A nanobody against a Desulfuromonadales ferredoxin

The starting design was a nanobody set against a 4Fe-4S ferredoxin from Desulfuromonadales, an iron-sulfur protein of which the target may be just one domain. It used all three CDRs and part of its framework to cover a surface of strands and loops. The structures and binding effects described here were all computed, and none was measured.

Target sequence: MATNGLLINYQYCTGCHSCEVACKNALKLPRGKSGIKLLENGPWEVTPEKFEWDYIPVPTQLCNLCADRVEEGKKPSCVHHCLAQCIEYGSAEELAARAAELGEKTAIFFP

Starting nanobody: QVQLQESGGGLVQAGGSLRLSCTYSGQVSGNYLFGWFRQAPGKERETVATITAFYGTTQYADAVKGRFTISRDNAKDTVYLEMNSLKPEDTAVYYCASFLRRGYRVRPRNWGQGTQVTVSS

Backbone model:
């Protein structure tokens, strides 16, 4: 009973929005709807002159894990178009092992 | 490397207004954070306001919310601090600084020389 998902390693996400555009095009979504949404956390001051500041791609309920592309042996559109390679697709077990390897600033989503 | 130069400081009466400018040079990416900081005599330097280079996300210290506005003019490579309703407590040397987000850390890149703002009662 493998459950598939997306791993977001947002440590190096540049905030470019390519994942949003790629997903919107693949799903043919109208203006105002998104299959993956880039969230900005910060900047805010952790201690004097040190800041938390992240860009975090977050799949929405419109995400279908690009089922048609995956059946054709292709990567989900957001994975394929992420230049910083922040998004990975796999089974829950594969992604859990990968997250343990990465160790920080990592989230797994089962949309 | 981003270089920074402040201007616009001076003497102003309480209730008055002042506009600080920070001209930057060098290559700027969306991972830069610009900010205004201040240090009054005998006090530690504190954050006044910050703005991100690409999306323009701003943050303000509680003491200045509603009175100060940080903004950025990309055409002029300049970050501004508009200071209104000035109080004697705002008297300080104001510094412009840039920080670079690299990986999960935001690290200081450069500081300006500072500009004195004095608010008389």
């Amino acid at each position: 009973m493998a459950t598939n998902g997306l791993l977001i390693n947002y440590q190096y996400c540049t905030g470019c929005h390519s994942c949003e555009v790629a997903c919107k095009n693949a799903l043919k979504l109208p203006r105002g709807k998104s299959g993956i949404k880039l969230l900005e956390n910060g900047p805010w001051e952790v201690t004097p002159e040190k800041f938390e500041w992240d860009y975090i791609p977050v799949p929405t309920q419109l995400c279908n894990l690009c089922a048609d592309r995956v059946e054709e042996g292709k990567k989900p559109s957001c994975v394929h178009h992420c230049l910083a390679q922040c998004i990975e697709y796999g089974s829950a077990e594969e992604l859990a092992a990968r997250a343990a390897e990465l160790g920080e600033k990592t989230a797994i989503f089962f949309p | 490397q981003v270089q920074l130069q402040e201007s616009g400081g001076g003497l102003v009466q309480a209730g008055g207004s002042l506009r600080l400018s920070c001209t930057y040079s060098g290559q700027v990416s969306g991972n830069y954070l610009f900010g205004w900081f201040r240090q009054a005599p005998g006090k530690e330097r504190e954050t006044v306001a910050t703005i991100t280079a690409f999306y323009g996300t701003t943050q303000y210290a509680d003491a200045v919310k509603g009175r100060f506005t940080i903004s950025r003019d990309n055409a002029k490579d300049t970050v501004y601090l508009e200071m209104n309703s000035l109080k004697p407590e705002d008297t300080a040397v104001y510094y412009c600084a840039s920080f670079l987000r690299r990986g999960y850390r935001v690290r200081p890149r450069n500081w300006g020389q500072g500009t004195q703002v004095t608010v008389s009662s």

Numbering runs sequentially along each chain and follows no antibody scheme. The target's Pro43, Phe51 and Trp53 formed a nonpolar patch, over which lay the binder's Leu33, Thr50, Thr52, Phe37, Phe99 and Val106. In CDR3, Arg101 hydrogen bonded to the backbone of the target's Cys13 and Trp53. Around the edge, the binder's Arg45 made a salt bridge with Glu49, its Thr47 hydrogen bonded to Glu45, and its Thr57 to Glu40. Every replacement below was made in the nanobody, and each trial was compared with the parent sequence, meaning the best design up to that point.

The first trial changed leucine 33 to histidine, threonine 57 to asparagine, phenylalanine 99 to methionine and tyrosine 104 to glycine. Predicted binding was greatly reduced. The variant could not be placed reliably on the target, so only the old contacts offer clues. Leu33 and Phe99 had both rested on the target's Phe51, and a polar ring beside a flexible chain may cover it poorly. Gly104 also gave up the side chain that had reached the target's Gln11, Glu104 and Lys105.

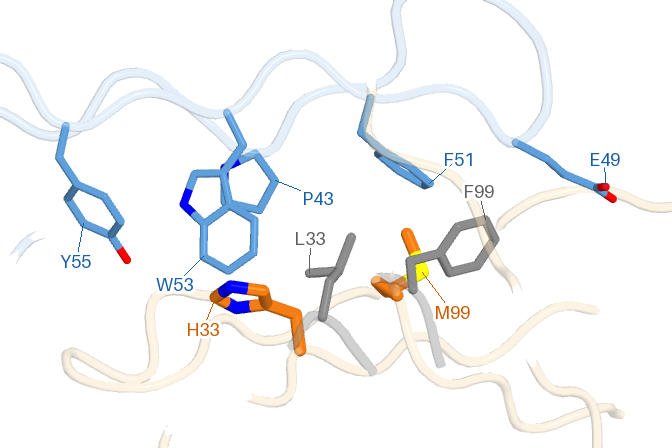
Leucine 33 to histidine and phenylalanine 99 to methionine, laid onto the earlier pose near the target's Pro43, Phe51 and Trp53, with old side chains gray, new ones orange and target residues blue. These views use one predicted model apiece and draw its polar contacts as dashes; the description keeps to bonds found in a majority of the models.

The second trial combined leucine 33 to aspartate, phenylalanine 99 to proline, arginine 101 to glutamine and valine 106 to threonine. Computed binding went down steeply, and no dependable pose emerged. All the original residues had touched the target's Phe51 or Trp53. Burying a carboxylate there would be costly, and glutamine lacks arginine's reach, although these possible causes cannot be separated.

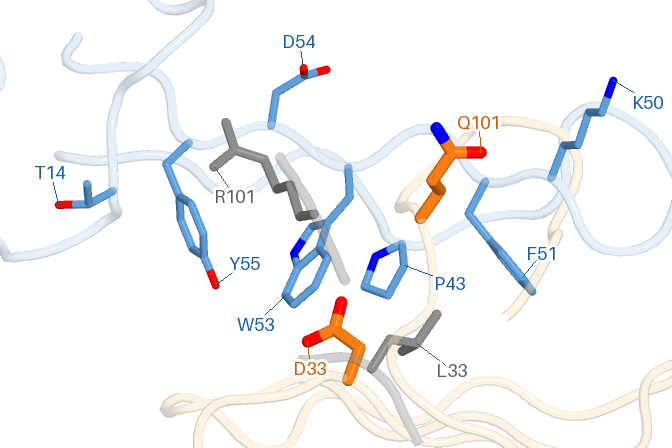
Arginine 101 to glutamine and leucine 33 to aspartate, laid onto the earlier pose by the target's Pro43, Phe51 and Trp53.

The third trial, glycine 30 to glutamate, left predicted binding essentially unchanged. The glycine had only grazed the target's Trp53 and Tyr55, and the glutamate did likewise while also brushing Thr14. Elsewhere, the binder's Tyr104 gained a backbone hydrogen bond with Gln11 and its Leu33 slipped off Trp53. This part of CDR1 seemed peripheral enough to accept a charge.

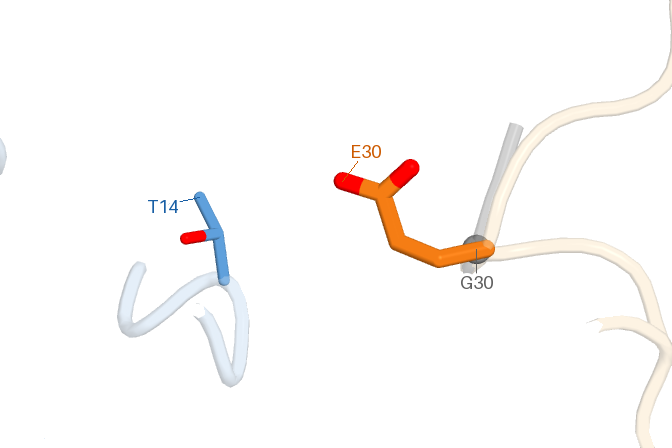
Glycine 30 to glutamate beside the target's Thr14.

In the fourth trial, glycine 30 to serine came with phenylalanine 99 to tryptophan, proline 108 to serine and arginine 109 to valine. The set was computed to be unfavorable, and its placement was uncertain. Of these residues only Phe99 had been firmly engaged, against the target's Glu49 and Phe51. A larger ring might crowd that spot, though losing the proline could also have loosened CDR3.

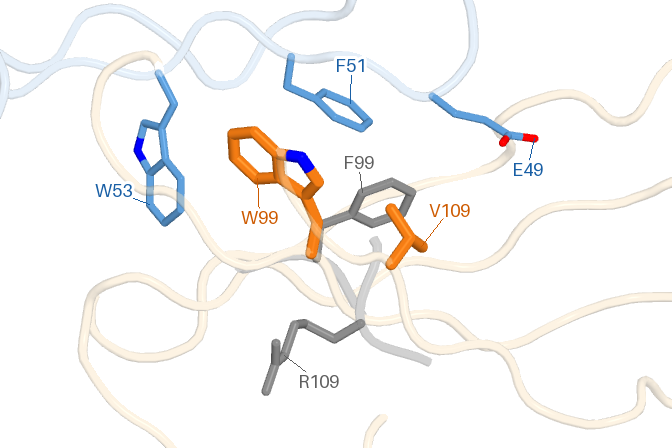
Phenylalanine 99 to tryptophan and arginine 109 to valine, with the target's Glu49, Phe51 and Trp53.

The fifth trial made tyrosine 32 to leucine, leucine 33 to methionine, glycine 103 to tyrosine and tyrosine 104 to valine. Predicted affinity was lower, again without a trustworthy pose. Methionine kept position 33 nonpolar but altered its shape. Gly103 had lain just beside the target's Gln11 and Tyr12, where a bulky ring might not fit, and valine has less reach than Tyr104 had.

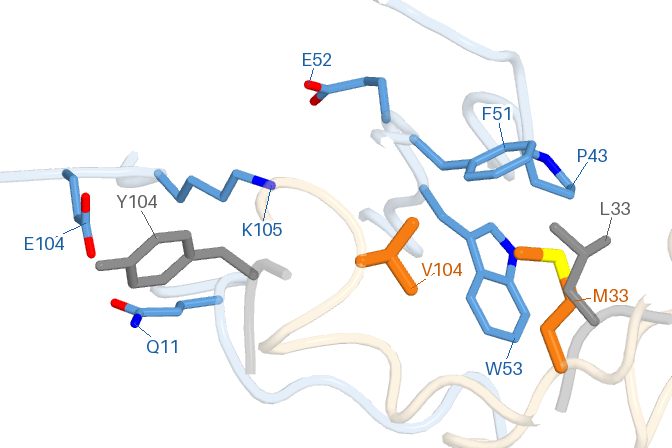
Leucine 33 to methionine and tyrosine 104 to valine, with target residues including Gln11, Phe51, Trp53 and Lys105.

The sixth trial paired leucine 33 to tryptophan with threonine 57 to arginine, and predicted binding fell sharply. There was no settled pose to inspect. Arginine could in principle suit the target's Glu40, the former partner of Thr57, so I would sooner suspect the tryptophan, which may be too large for the space among Pro43, Phe51 and Trp53.

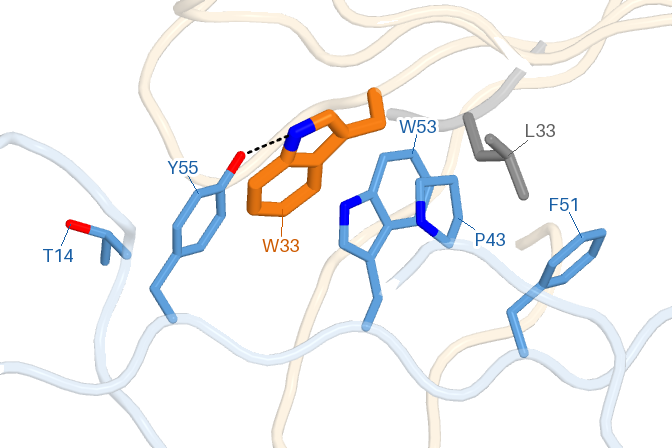
Leucine 33 to tryptophan among the target's Pro43, Phe51 and Trp53.

Tyrosine 55 to leucine and phenylalanine 99 to valine, the seventh trial, were computed to be strongly unfavorable. The binder's Tyr55 had hydrogen bonded to the target's His17 and Gly15 backbone, which a leucine side chain cannot do, and valine may fall short of Phe51. With the variant's position unresolved, either explanation remains possible.

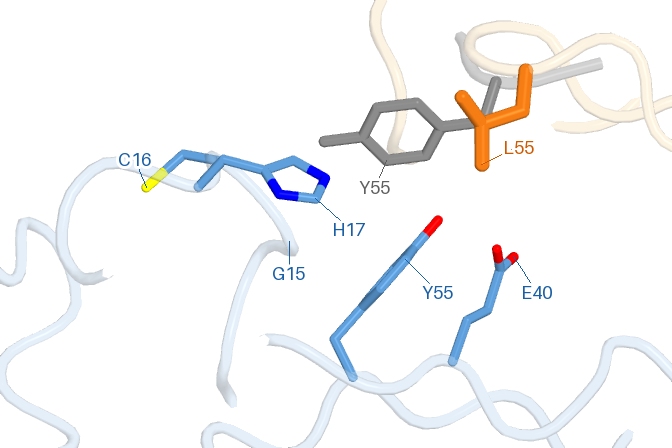
Tyrosine 55 to leucine near the target's Gly15, His17, Glu40 and Tyr55.

The eighth trial introduced threonine 57 to proline and tyrosine 104 to phenylalanine. Computed binding stayed about level. Pro57 traded the hydrogen bond to the target's Glu40 for contact with Pro43, while Phe104 kept Gln11 but let go of Glu104 and Lys105. The binder's Tyr55 lost its hold on the target's Gly15 and Tyr55, and Arg101 moved against the latter. These edge contacts looked exchangeable.

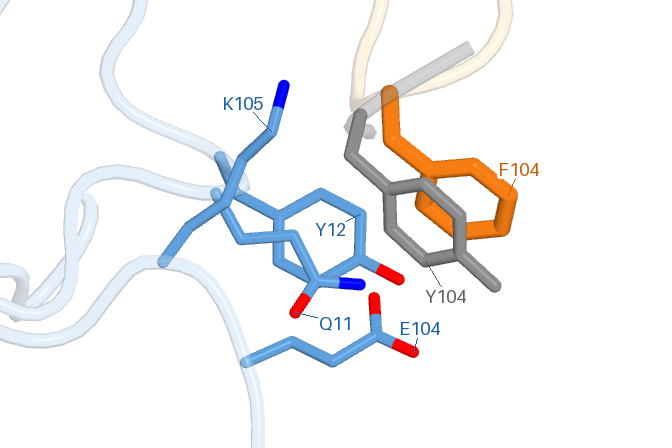
Tyrosine 104 to phenylalanine by the target's Gln11, Glu104 and Lys105.

The ninth trial was threonine 52 to alanine alone, and predicted binding was reduced. Alanine still touched the target's Pro43 and Trp53, so the contacts do not readily explain the loss. The binder's Asn31 and Phe54 picked up Thr14 and His17 respectively, while its Tyr55 lost Gly15 and Phe99 lost Glu49. Perhaps the branched threonine filled the space more snugly.

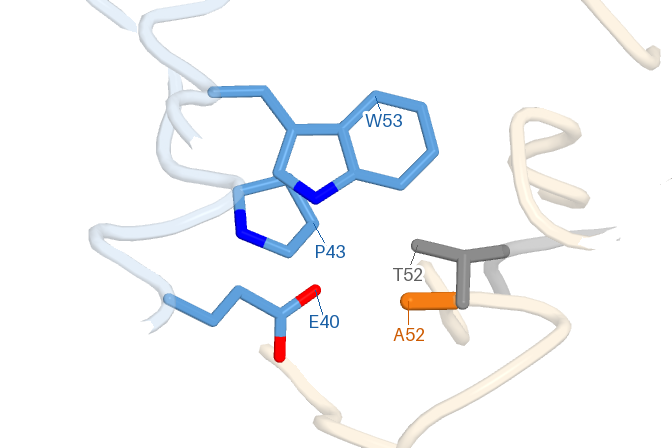
Threonine 52 to alanine with the target's Glu40, Pro43 and Trp53.

For the tenth trial, the replacements were arginine 105 to leucine and valine 106 to alanine. Predicted binding was improved. Arg105 had had no steady partner, whereas leucine settled against the target's Val46 and Lys50. Ala106 stayed on Trp53 and exchanged valine's packing against Phe51 for a backbone-to-backbone hydrogen bond with it. Plausibly the smaller side chain let CDR3 approach the strand, while leucine added nonpolar contact and removed a positive charge near a lysine. Other contacts shifted, including the loss of Arg101's bond to the target's Cys13. Neither replacement was tested alone, and both entered the parent sequence.

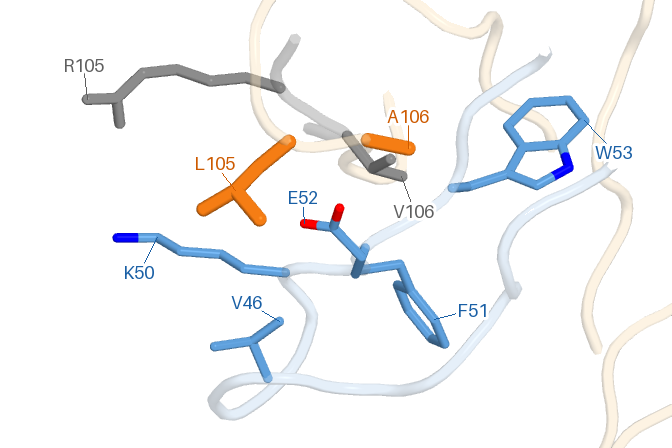
Valine 106 to alanine and arginine 105 to leucine by the target's Val46, Lys50, Phe51 and Trp53.

The eleventh trial changed tyrosine 104 to histidine, with no appreciable effect on predicted affinity. In this parent sequence the tyrosine only skimmed the target's Gln11 and Lys105. Histidine hydrogen bonded to the target's Glu104 and, through its own backbone, to Lys105. Exposed hydrogen bonds compete with water, which may be why they brought so little.

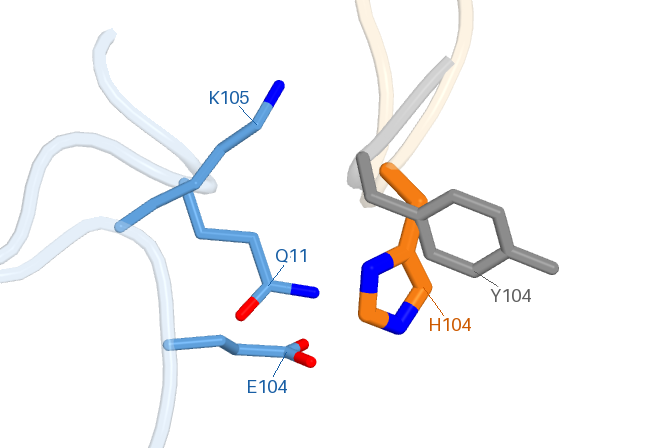
Tyrosine 104 to histidine with the target's Gln11, Glu104 and Lys105.

In the twelfth trial, tyrosine 32 to threonine and leucine 100 to glutamate left computed binding much as it was. Both original residues had been at the fringe of the target's Trp53; the threonine remained there and the glutamate found no regular partner. The binder's Phe99 and Arg101 regained Glu49 and Cys13 as its Asn31 and Phe54 lost their contacts, apparently an even exchange.

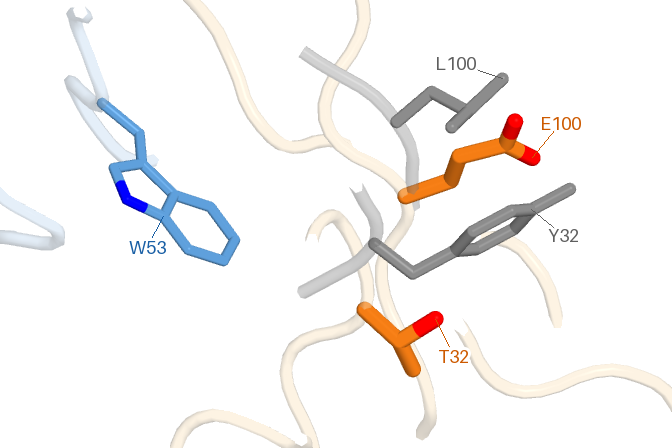
Tyrosine 32 to threonine and leucine 100 to glutamate near the target's Trp53.

The thirteenth trial brought together glycine 30 to asparagine, tyrosine 32 to methionine, tyrosine 104 to histidine and arginine 107 to tyrosine. Predicted affinity was higher. Arg107 had sat against the target's Lys50, like charge beside like, and tyrosine kept the contact without that repulsion. His104 now made backbone-to-backbone hydrogen bonds with the target's Gln11 and Trp53, while Asn30 and Met32 touched only lightly. Since histidine alone had made no difference, relief of the repulsion is an attractive explanation, but it was not isolated. All four replacements were carried forward.

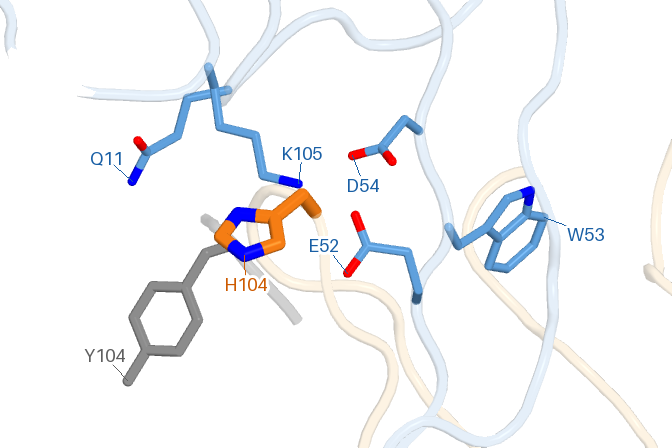
Tyrosine 104 to histidine by the target's Gln11, Trp53 and Lys105.

The fourteenth trial tested asparagine 31 to arginine with phenylalanine 99 to leucine. Predicted binding was about the same. Position 31 remained marginal to the target's Trp53. Leu99 held on to Phe51 but lost Glu49, which the binder's Pro108 took up, and Leu33 drew away from Phe51. An aromatic ring at position 99 thus seemed dispensable, at least in this background.

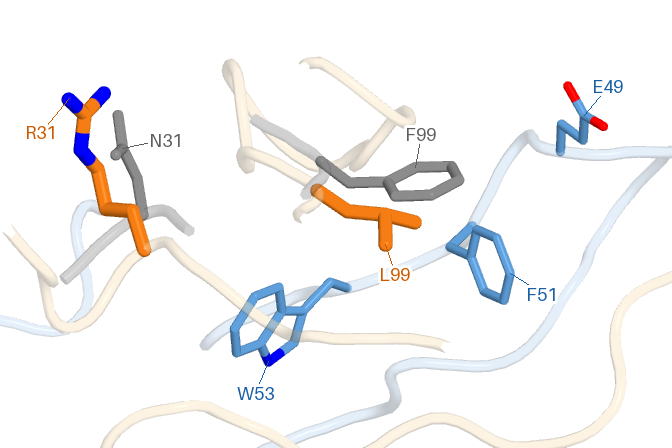
Phenylalanine 99 to leucine and asparagine 31 to arginine, with the target's Glu49, Phe51 and Trp53.

The fifteenth trial comprised methionine 32 to isoleucine, threonine 50 to leucine, threonine 57 to arginine and alanine 106 to glutamate. Computed binding went down. Arg57 did form a salt bridge with the target's Glu40, Leu50 stayed on Phe51, and Ile32 remained peripheral. Glu106, however, leaned on Lys50 and lost alanine's backbone bond to Phe51. The binder's His104 also lost its bond to Trp53, Leu105 left Lys50, and Phe37 left Phe51. My reading is that disturbing CDR3 outweighed both the salt bridge and new hydrogen bonds from Asn30.

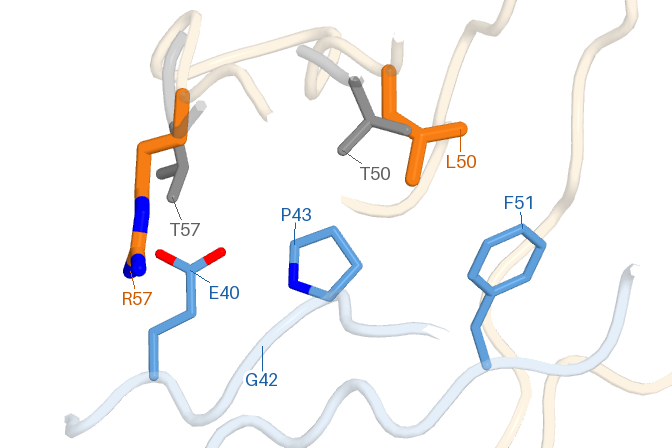
Threonine 57 to arginine and threonine 50 to leucine, with the target's Glu40, Pro43 and Phe51.

With leucine 33 to histidine and tyrosine 55 to phenylalanine, in the sixteenth trial, predicted affinity was much lower. No convincing pose was found. Histidine again put polar atoms where leucine had covered the target's Pro43 and Phe51, and phenylalanine removed the hydroxyl able to bond with His17. Either could have contributed.

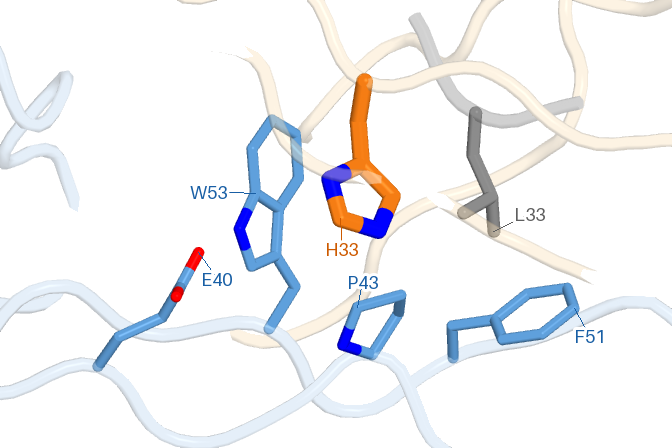
Leucine 33 to histidine by the target's Pro43, Phe51 and Trp53.

The seventeenth trial, tyrosine 55 to lysine, was computed to be favorable. The hydrogen bond to the target's His17 gave way to a salt bridge with Glu40, and here the gain belongs to a single replacement. Lysine's length and charge probably suit this acidic edge, to which the leucine and phenylalanine tried earlier offered no polar group. Lys55 joined the parent sequence.

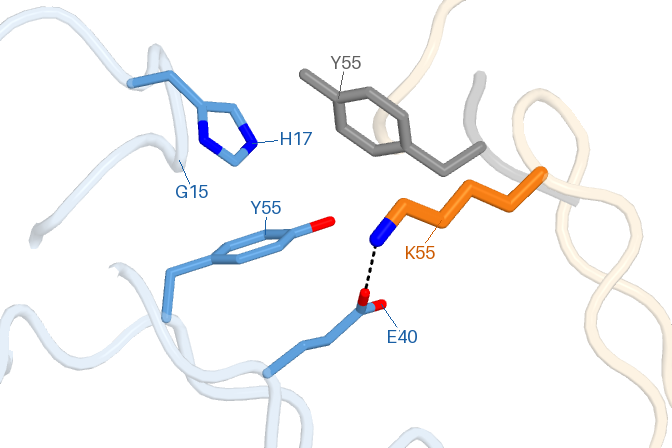
Tyrosine 55 to lysine with the target's Gly15, His17, Glu40 and Tyr55.

The eighteenth trial changed arginine 101 to lysine and glycine 103 to proline. Predicted binding was greatly reduced, and the variant could not be positioned with any assurance. Arg101 had bonded to the backbone of the target's Cys13 and Trp53 while lying against Trp53 and Tyr55. Lysine keeps the charge but lacks the flat guanidinium group suited to both jobs, and proline may forbid a loop shape that glycine allowed.

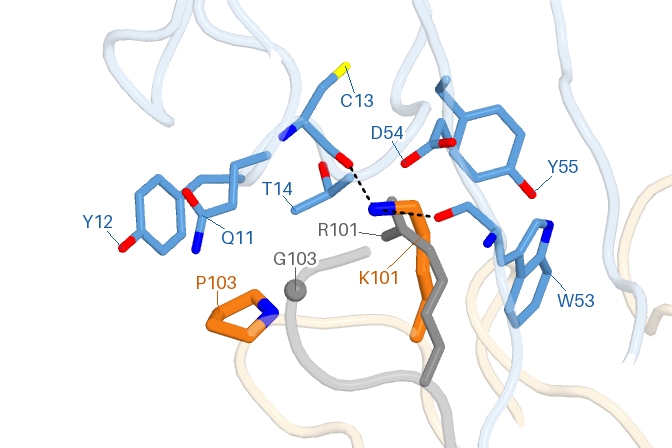
Arginine 101 to lysine and glycine 103 to proline near the target's Gln11, Cys13, Trp53 and Tyr55.

The best design overall came from the seventeenth trial, carrying Asn30, Met32, Lys55, His104, Leu105, Ala106 and Tyr107. Its predicted binding was far better than that of the starting design, although the modelled interface was only moderately certain.

Final nanobody: QVQLQESGGGLVQAGGSLRLSCTYSGQVSNNMLFGWFRQAPGKERETVATITAFKGTTQYADAVKGRFTISRDNAKDTVYLEMNSLKPEDTAVYYCASFLRRGHLAYPRNWGQGTQVTVSS

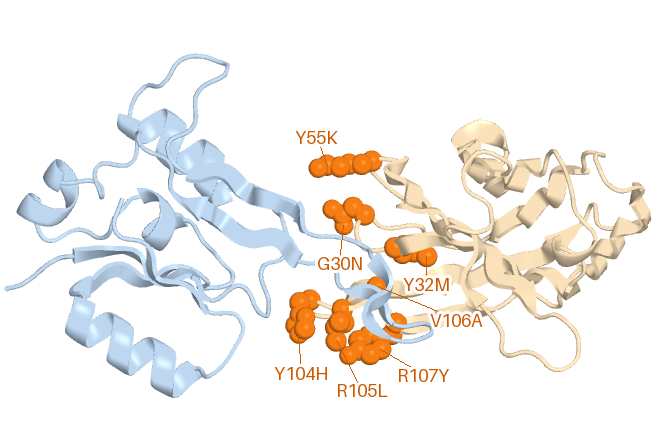
The whole final complex, with the target pale blue, the binder pale orange and side chains that differ from the start as orange spheres.

The predictions favor a binder that covers the target's Pro43, Phe51 and Trp53 with closely fitting side chains: leucine at 33, threonine at 52, and phenylalanine or perhaps leucine at 99. They favor keeping Arg101 against the target's backbone and a flexible Gly103 nearby. Every variant that altered position 33, 101 or 103 had lower predicted binding, though always with other replacements present, so charge or bulk at 33 and substitutes at the other two are best treated as risks.

Along the target's Lys50 and Phe51, the predictions favor a small residue at 106 that permits backbone pairing, flanked by uncharged side chains such as Leu105 and Tyr107 in place of arginines. The acidic rim suits lysine at 55 opposite Glu40, along with the untested framework contacts of Arg45 to Glu49 and Thr47 to Glu45. Positions 30 to 32, 100 and 104 appear more forgiving. Extra polar contacts at the edge seem not worth pursuing if they cost the close fit of CDR3.